# Substitutions in a minibinder against human gamma-crystallin S

An arginine in a surface loop of human gamma-crystallin S, a structural protein of the eye lens, offers a binder a positive charge, hydrogen bond donors and a long side chain to lie against. It is part of the site approached here by a three-helix minibinder of 63 residues.

Target sequence: SKTGTKITFYEDKNFQGRRYDCDCDCADFHTYLSRCNSIKVEGGTWAVYERPNFAGYMYILPQGEYPEYQRWMGLNDRLSSCRAVHLPSGGQYKIQIFEKGDFSGQMYETTEDCPSIMEQFHMREIHSCKVLEGVWIFYELPNYRGRQYLLDKKEYRKPIDWGAASPAVQSFRRIVE

Starting binder: MDLENLTPEELARYKELAEIVKDMSDEEYVRFYEENKDKLTEKELRSVFGGLPIIYRKVYINK

Co-folded model of the target and the binder:
């Protein structure tokens, strides 16, 4: 709900300067705030993006205060879009991963974080998947390392559908906060 | 969620860094970031440290 989701972007460090408040997805706030050096996440978990339209590098920000961009591990003060991460109301999580595209080949289903798909499923890559419940993050390396991709509740027929250039996913986890 | 175009040299470098970090403990991973963030390019940092904010909190706040 709007009272349960809120993020505020500040032009300057330590929550100073011009501010821009959001309680829903924003495809382009750059014209309102051309730089962002601190953030308060007062409700919900948010994905924030360097470019408009949920494009460019992405950061996942749980509830909390971020007095400078280094606190979200950012490399600069450029942010232009954001969207709320809609955690499942029942706390249920379920994902199916597939060896081949278009939901073909060997399938595995889990409700838990996976630090290594090779160890747990003897899989080398993920070519398609279905997020049945919850919101998940794919990582290119084991142990939640490397480039990350946000997956909402929907079907992903090939890696580009979750934003990846290749099927190289080695770990994945739930967004639980 | 934009994909970055990497040159063959950049891709080889990313694979080298990936081998270094994939088996580190969370504490080693955060330390590697802190020791190397000023020595690596922006592309290298983004390619390897995408998951760092969540791991950083676990190491320094709640483990």
């Amino acid at each position: 709900s709007k009272t349960g989701t809120k993020i505020t972007f500040y032009e300057d460090k330590n929550f100073q300067g011009r501010r821009y408040d959001c309680d829903c997805d924003c495809a382009d706030f750059h014209t309102y705030l051309s730089r962002c050096n601190s953030i308060k996440v007062e409700g919900g978990t948010w994905a924030v993006y360097e470019r408009p339209n949920f494009a460019g590098y992405m950061y996942i920000l749980p509830q909390g205060e971020y007095p400078e961009y280094q606190r979200w591990m950012g490399l600069n003060d450029r942010l232009s879009s954001c969207r709320a991460v809609h955690l499942p109301s029942g706390g249920q999580y379920k994902i199916q991963i597939f060896e081949k595209g278009d939901f073909s080949g060997q399938m595995y289903e889990t409700t838990e974080d996976c630090p290594s798909i090779m160890e747990q499923f003897h899989m080398r890559e993920i070519h398609s998947c279905k997020v049945l419940e919850g919101v998940w993050i794919f990582y290119e390396l084991p142990n939640y390392r490397g480039r990350q991709y946000l997956l909402d509740k929907k079907e992903y027929r090939k890696p580009i559908d979750w934003g990846a250039a290749s099927p190289a996913v080695q770990s994945f986890r739930r967004i639980v906060e | 969620m934009d994909l970055e175009n990497l040159t063959p040299e950049e891709l080889a470098r990313y694979k080298e860094l990936a081998e270094i970090v994939k088996d580190m403990s969370d504490e080693e991973y955060v330390r590697f970031y802190e020791e190397n963030k000023d020595k690596l390019t922006e592309k290298e940092l983004r390619s390897v440290f995408g998951g760092l904010p969540i791991i950083y909190r676990k190491v320094y706040i709640n483990k």

All structures and outcomes here come from computer prediction, and none was measured in an assay. Each design is compared with the parent sequence, meaning the best binder so far.

## S47T

If we make S47T, do we lose affinity? No, predicted affinity is kept.

Binder Ser47, in helix 3, forms a backbone-to-backbone hydrogen bond with target Arg147. Threonine preserves it and adds some packing against that arginine, apparently too little to matter. The parent sequence keeps serine.

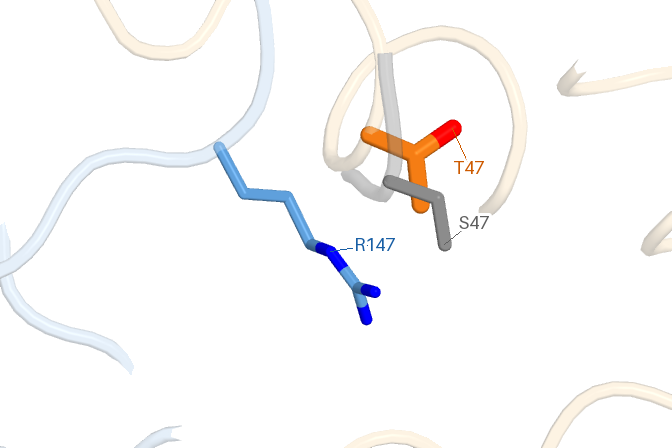
S47T beside target Arg147, with the old side chain in gray, the new one in orange and the target in blue. Only one of the repeated predictions is pictured each time, with dashes for its possible hydrogen bonds; some don't hold up in repeat predictions, and the text doesn't count them.

## D23H

What consequence does D23H have for binding to the target? Essentially none; modelled binding is unchanged.

Asp23, in binder helix 1, only grazes target Asn143, and histidine does the same. With so little contact, the change in charge and shape probably goes unfelt. The substitution is not kept.

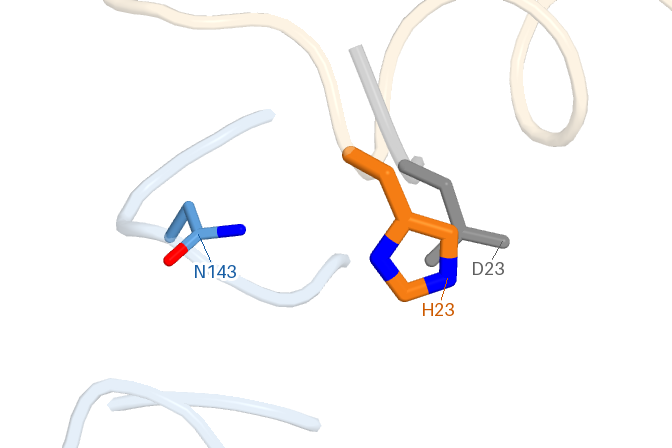
D23H near target Asn143.

## D23N, V48I and P53L

Is binding worse or better with D23N, V48I and P53L? Far better, the model predicts.

In helix 3, binder Pro53 rests against target Met73 alone, whereas Leu53 also reaches target Leu61, Tyr66 and Trp72. Binder Asn23 stays at the fringe of target Asn143, and binder Ile48 keeps valine's backbone bond to target Gly146. Leucine suits both a helix and a hydrophobic patch, which offers a plausible explanation, but no single substitution can be credited. This design becomes the parent sequence.

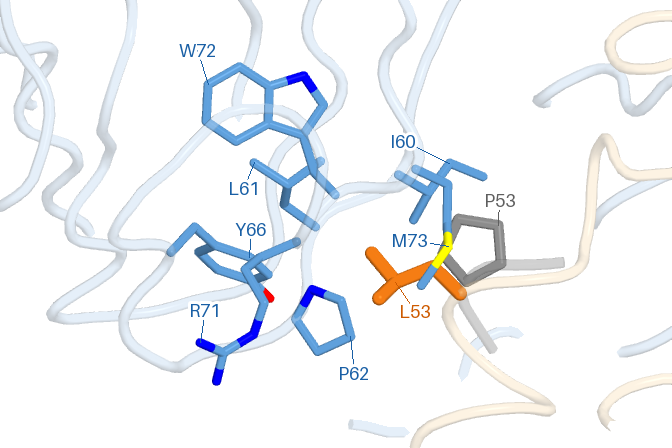
P53L among target residues including Leu61, Tyr66, Trp72 and Met73.

## K22L

If we make K22L, do we lose affinity? Yes, computed affinity falls.

Like lysine, leucine at this helix 1 position lies against target Pro142 and hydrogen bonds through its backbone to target Asn143, so local contacts do not explain the drop. Elsewhere, binder Tyr14 loses its hydrogen bond to target Glu140, and binder Gly50 its bonds to target Gly146 and Gln148, suggesting an indirect effect. Lysine stays.

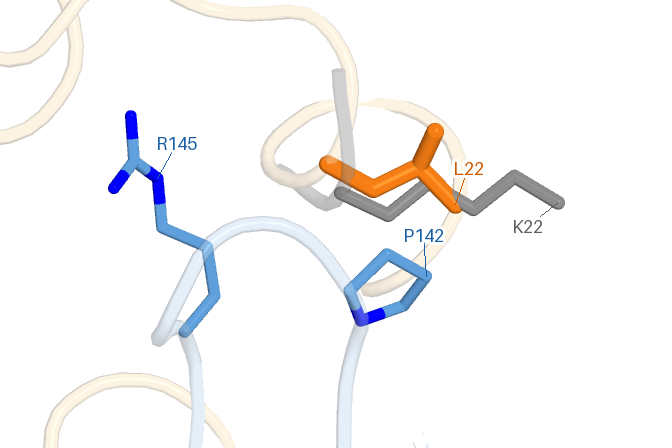
K22L beside target Pro142 and Arg145.

## L6F, K15E and K63R

What consequence do L6F, K15E and K63R have for binding? It is predicted to become slightly stronger.

Binder positions 6 and 63 lie in loops and position 15 in helix 1, and none holds a lasting contact with the target before or after. Elsewhere, the backbone bond to target Gly146 passes from binder Gly50 to Gly51, while binder Val21 and Ile54 settle against target Arg145 and Ile60, respectively. Some other hydrogen bonds disappear, and the source of the small gain is unclear. All three substitutions are carried forward.

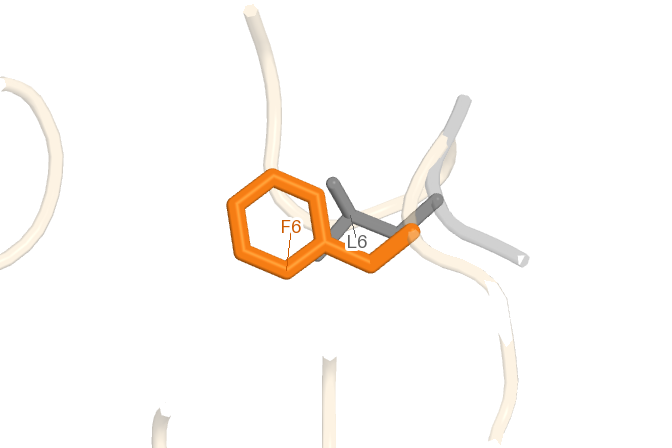
L6F, with no target residue near enough to show.

## K22D, Y33F and G50P

Is binding worse or better with K22D, Y33F and G50P? Far worse, by prediction.

Binder Asp22 gives up lysine's packing with target Pro142 and its backbone bond to target Asn143. Binder Phe33, in helix 2, still meets target Met73. Binder Pro50 presses against target Gly146, Arg147 and Gln148, and the neighbouring Gly51 loses its bond to that loop. Proline may distort helix 3, but its effect cannot be separated from the others. None is kept.

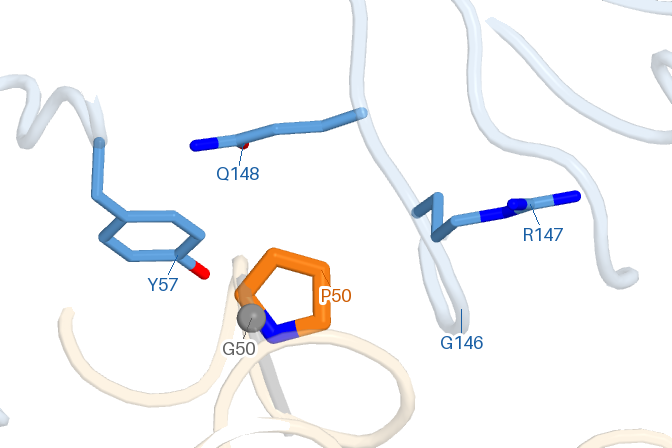
G50P with target Tyr57, Gly146, Arg147 and Gln148.

## F6Y

If we make F6Y, do we lose affinity? No, affinity is expected to hold.

Neither ring at this binder loop position stays in contact with the target, so the added hydroxyl presumably has no partner there. New contacts at the binder's N terminus bring no clear benefit, and the parent sequence retains Phe6.

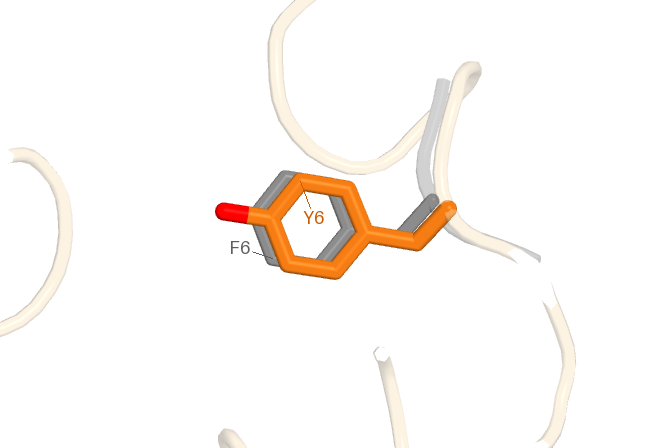
F6Y, too far from the target for any of its residues to be drawn.

## K22M, I48V and L53P

What do K22M, I48V and L53P do to binding? Very little; computed binding is about the same.

Binder Met22 keeps the contacts with target Pro142 and Asn143, and binder Val48 keeps the backbone bond to target Gly146. Binder Pro53 leaves target Leu61 and Trp72 and only brushes Met73. The binder also shifts, bringing its Tyr29 to target Met73 and Gly146, which may compensate. Leucine at position 53 is thus not required in every setting. The parent sequence is unchanged.

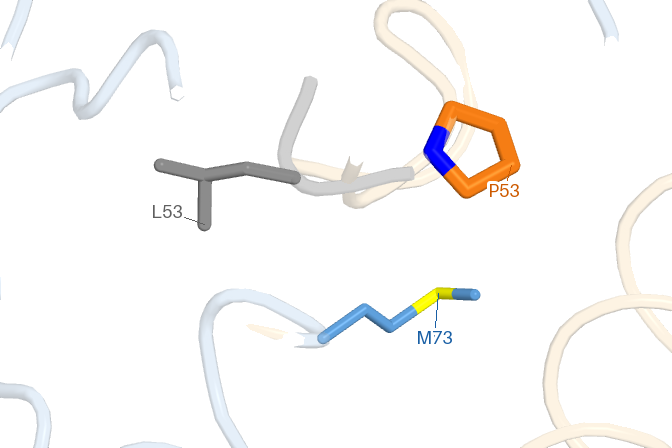
L53P near target Met73, with the old binder superimposed on the new pose.

## G51I

Is binding worse or better with G51I? Predicted binding is far worse.

Binder Gly51, in helix 3, bonds backbone to backbone with target Gly146. With isoleucine, the model cannot place the binder reliably, so there are no new contacts to interpret. Glycine probably permits a close approach that a branched side chain blocks, and it is retained.

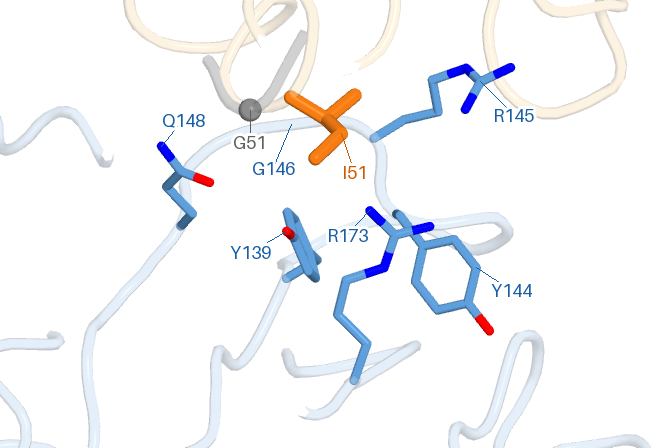
G51I with target residues including Tyr139, Arg145 and Gly146.

## L52M

If we make L52M, do we lose affinity? No, modelled affinity stays about level.

Binder Leu52, in helix 3, leans on target Met73, while methionine finds no consistent partner. That particular contact seems dispensable, perhaps because other binder residues also cover Met73. The parent sequence keeps leucine.

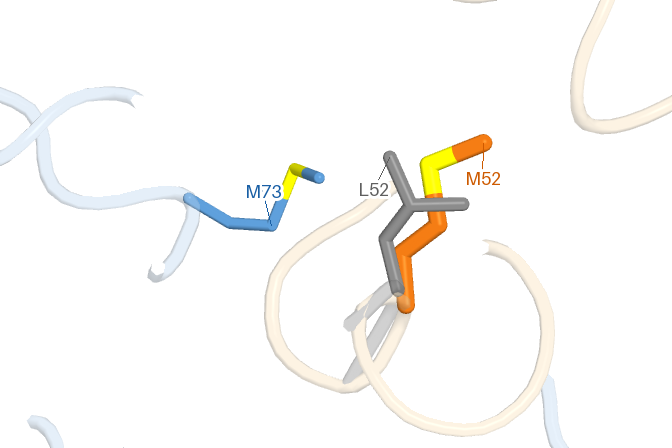
L52M near target Met73.

## R57Y

What consequence does R57Y have for binding? None of note is predicted.

Arginine and tyrosine at this helix 3 position both lie against target Pro62 and hydrogen bond to the backbone of target Gln63. Each can offer a nonpolar surface and a donor, so the positive charge appears unnecessary. The substitution is not carried forward.

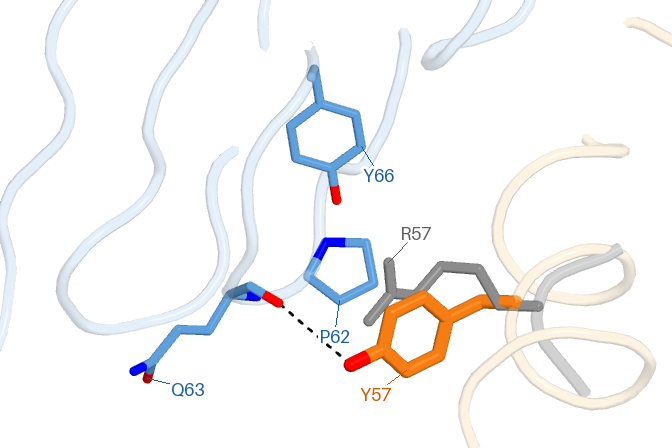
R57Y beside target Pro62, Gln63 and Tyr66.

## Y29Q

Is binding worse or better with Y29Q? Far worse in the model.

Binder Tyr29, in helix 2, lies against target Arg145, the loop arginine. Glutamine makes no lasting contact, and the binder shifts: its Val21 lets go of Arg145, and its Ala18 leaves target Leu141. An aromatic ring gives arginine a broad, electron-rich face that a flexible amide probably cannot replace. Tyrosine stays.

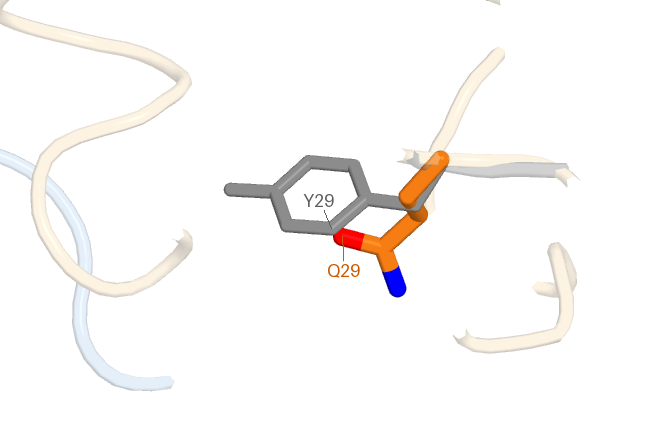
Y29Q, with the old binder overlaid on the new pose and no target residue close enough to draw.

## I54P

If we make I54P, do we lose affinity? Yes, predicted affinity drops.

Binder Ile54 packs against target Ile60, whereas proline merely skims target Tyr139 and Arg173. Nearby, binder Leu53 and Arg57 lose their packing with target Leu61 and Pro62, respectively. Proline lacks the amide hydrogen that a helix uses, so it may unsettle this stretch of helix 3. The design is set aside.

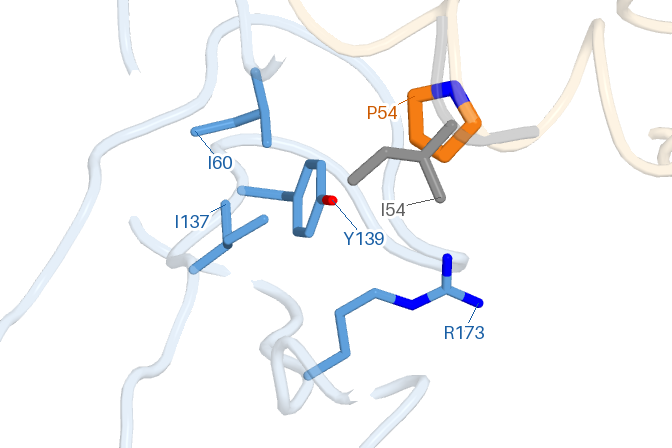
I54P with target Ile60, Ile137, Tyr139 and Arg173.

## E42M, F49W and I55E

What consequence do E42M, F49W and I55E have for binding? It is computed to become much weaker.

All three lie in helix 3. Binder Met42 keeps glutamate's contact with target Leu75. Binder Phe49 and Ile55 hardly reach the target, but Trp49 meets target Met73 and Glu55 forms a salt bridge with target Arg173. However, the pose shifts, and binder Gly51 loses its bond to target Gly146. The new contacts may come at the expense of overall fit, though the responsible substitution is unknown. None is adopted.

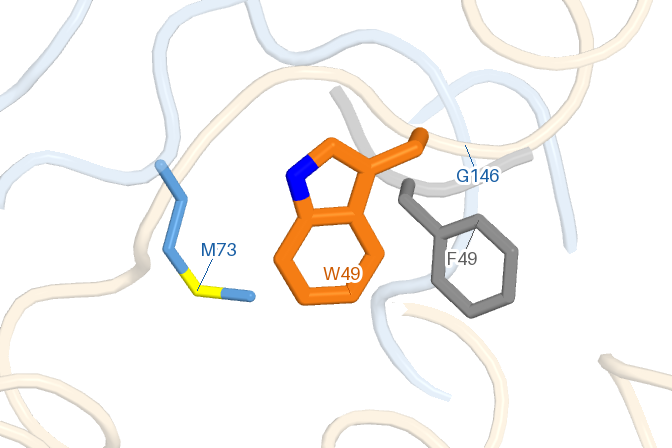
F49W near target Met73 and Gly146.

## G51P

Is binding worse or better with G51P? It is expected to be far worse.

Binder Pro51 contacts target Tyr139, Arg145 and Gly146 but lacks glycine's backbone bond. Although binder Gly50 picks up a bond to Gly146, binder Leu52 and Leu53 both come away from target Met73. As with isoleucine, there seems to be too little room for a side chain, and proline may also strain the helix. Glycine remains.

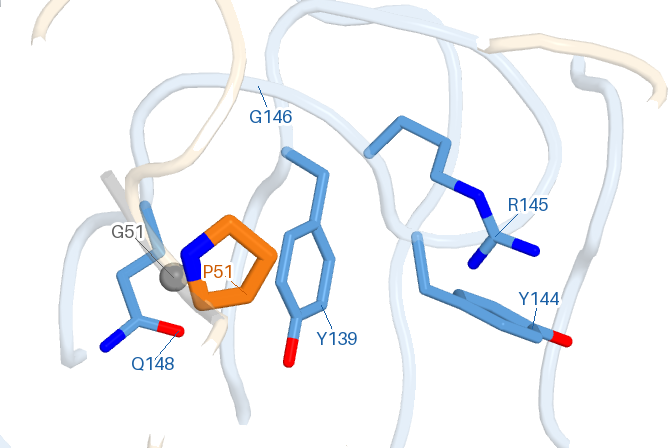
G51P against target residues including Tyr139, Arg145 and Gly146.

## S25N, G51H and L53Q

If we make S25N, G51H and L53Q, do we lose affinity? Yes, modelled affinity falls sharply.

Binder loop position 25 remains marginal to target Arg145. Binder His51 trades the bond to target Gly146 for packing with target Tyr139 and Tyr144 and hydrogen bonds to Tyr144, Arg145 and Arg173. Binder Gln53 leaves target Leu61, keeps Trp72 and Met73, and bonds to the backbone of target Ile60. Meanwhile, binder Val21 loses its hold on Arg145.

The new hydrogen bonds do not rescue the design. Crowding at position 51 would fit the earlier results, although the other substitutions may contribute. The parent sequence stands.

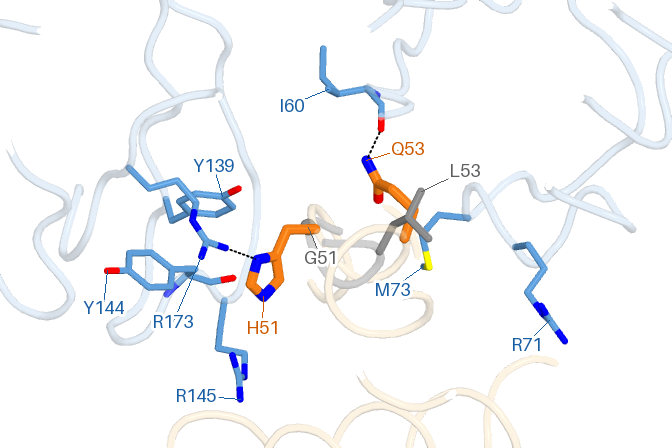
L53Q and G51H with target residues including Ile60, Met73, Tyr144, Arg145 and Arg173.

## F49P

What does F49P do to binding? Predicted binding becomes much weaker.

Binder Phe49 makes only glancing contact with target Gly146, yet proline leaves the complex without a dependable modelled arrangement. Lost target contact hardly explains this. More likely, proline disrupts helix 3 or removes a ring that supports the binder's own fold. Phenylalanine is retained.

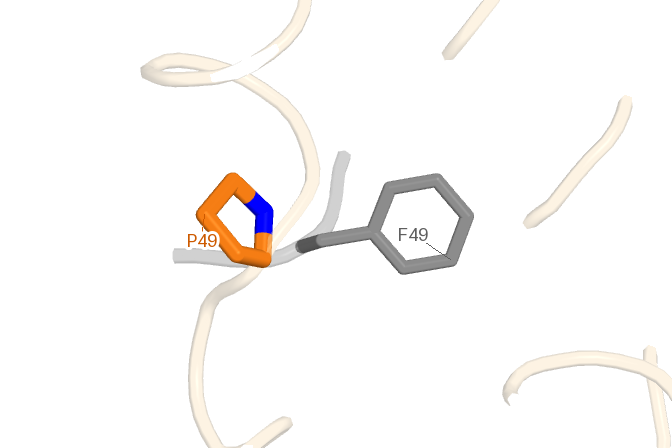
F49P, with no target residue within drawing range.

## K22M, L53I and I54Y

Is binding worse or better with K22M, L53I and I54Y? Worse, according to the prediction.

Binder Met22 preserves lysine's contacts. Binder Ile53 meets target Tyr66 in place of Leu61, Trp72 and Met73, and binder Tyr54 exchanges target Ile60 for Pro62 and Arg173. Binder Tyr56 also loses target Met73, though binder Phe49 gains it. Poorer coverage of the hydrophobic patch is a possible cause, but this design alone cannot assign blame. It is not kept.

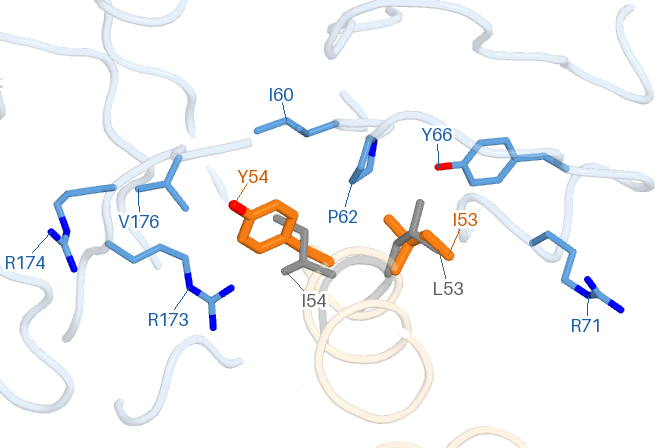
L53I and I54Y with target residues including Ile60, Pro62, Tyr66 and Arg173.

## I54Y

If we make I54Y alone, do we lose affinity? No, we gain a little predicted affinity.

Binder position 54 gives up target Ile60 and now lies against target Tyr144 and Arg173, both reasonable partners for an aromatic ring. Binder Leu53 loses target Leu61 but keeps Trp72 and Met73. The previous design's decline therefore seems to stem from K22M, L53I or their interplay with tyrosine. I54Y is carried forward.

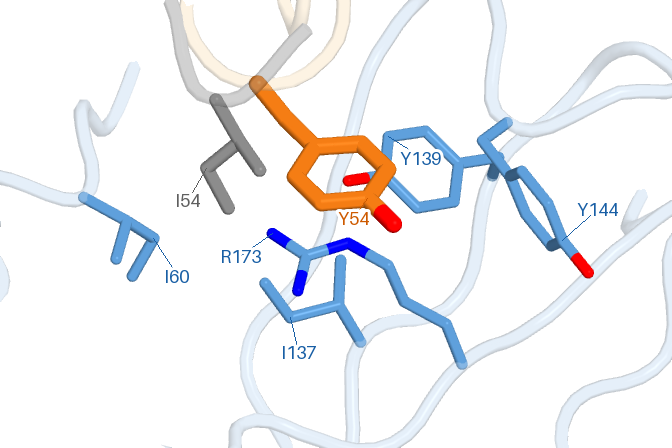
I54Y among target residues including Ile60, Tyr144 and Arg173.

## The resulting binder

The best design overall carries L6F, K15E, D23N, V48I, P53L, I54Y and K63R. It is predicted to bind far better than the starting binder, and its interface is modelled with confidence.

Final sequence: MDLENFTPEELARYEELAEIVKNMSDEEYVRFYEENKDKLTEKELRSIFGGLLYIYRKVYINR

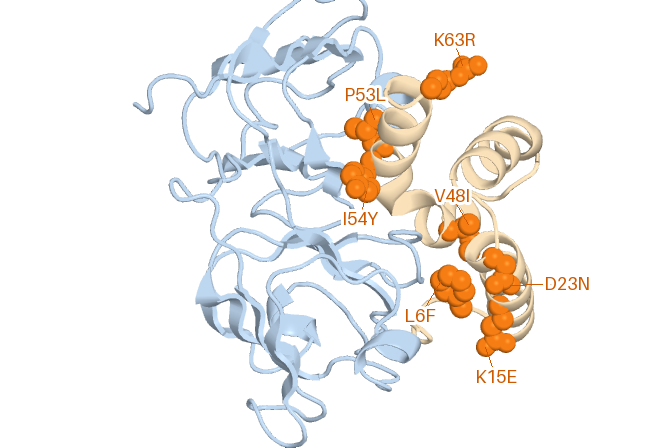
The whole final complex, with the target in pale blue, the binder in pale orange and side chains that differ from the start as orange spheres.

## What this target wants from a binder

The predictions favor a binder that surrounds target Arg145, using an aromatic ring at binder position 29, a salt bridge from Asp26, and backbone hydrogen bonds from Val21 and Met24. Of these, only the ring is tested by substitution. Next door, target Gly146 bonds to the backbone of binder positions 48 and 51. Glycine is strongly favored at 51, where every design with a replacement fares far worse.

Nonpolar packing appears to support this centre. Leucine at binder position 53 covers target Trp72 and Met73, although a shifted design manages with proline. Tyrosine at 54 adds a slight predicted benefit against target Tyr144 and Arg173. In helix 1, lysine is favored over leucine at 22, beside target Pro142. Binder positions 6, 23, 47, 52 and 57 tolerate the single substitutions tried.

The predictions argue against bulk at binder position 51, glutamine in place of the ring at 29, and proline at 49, 51, 54 and possibly 50. They also caution against pursuing extra hydrogen bonds or salt bridges at the cost of the close fit to target Arg145 and Gly146.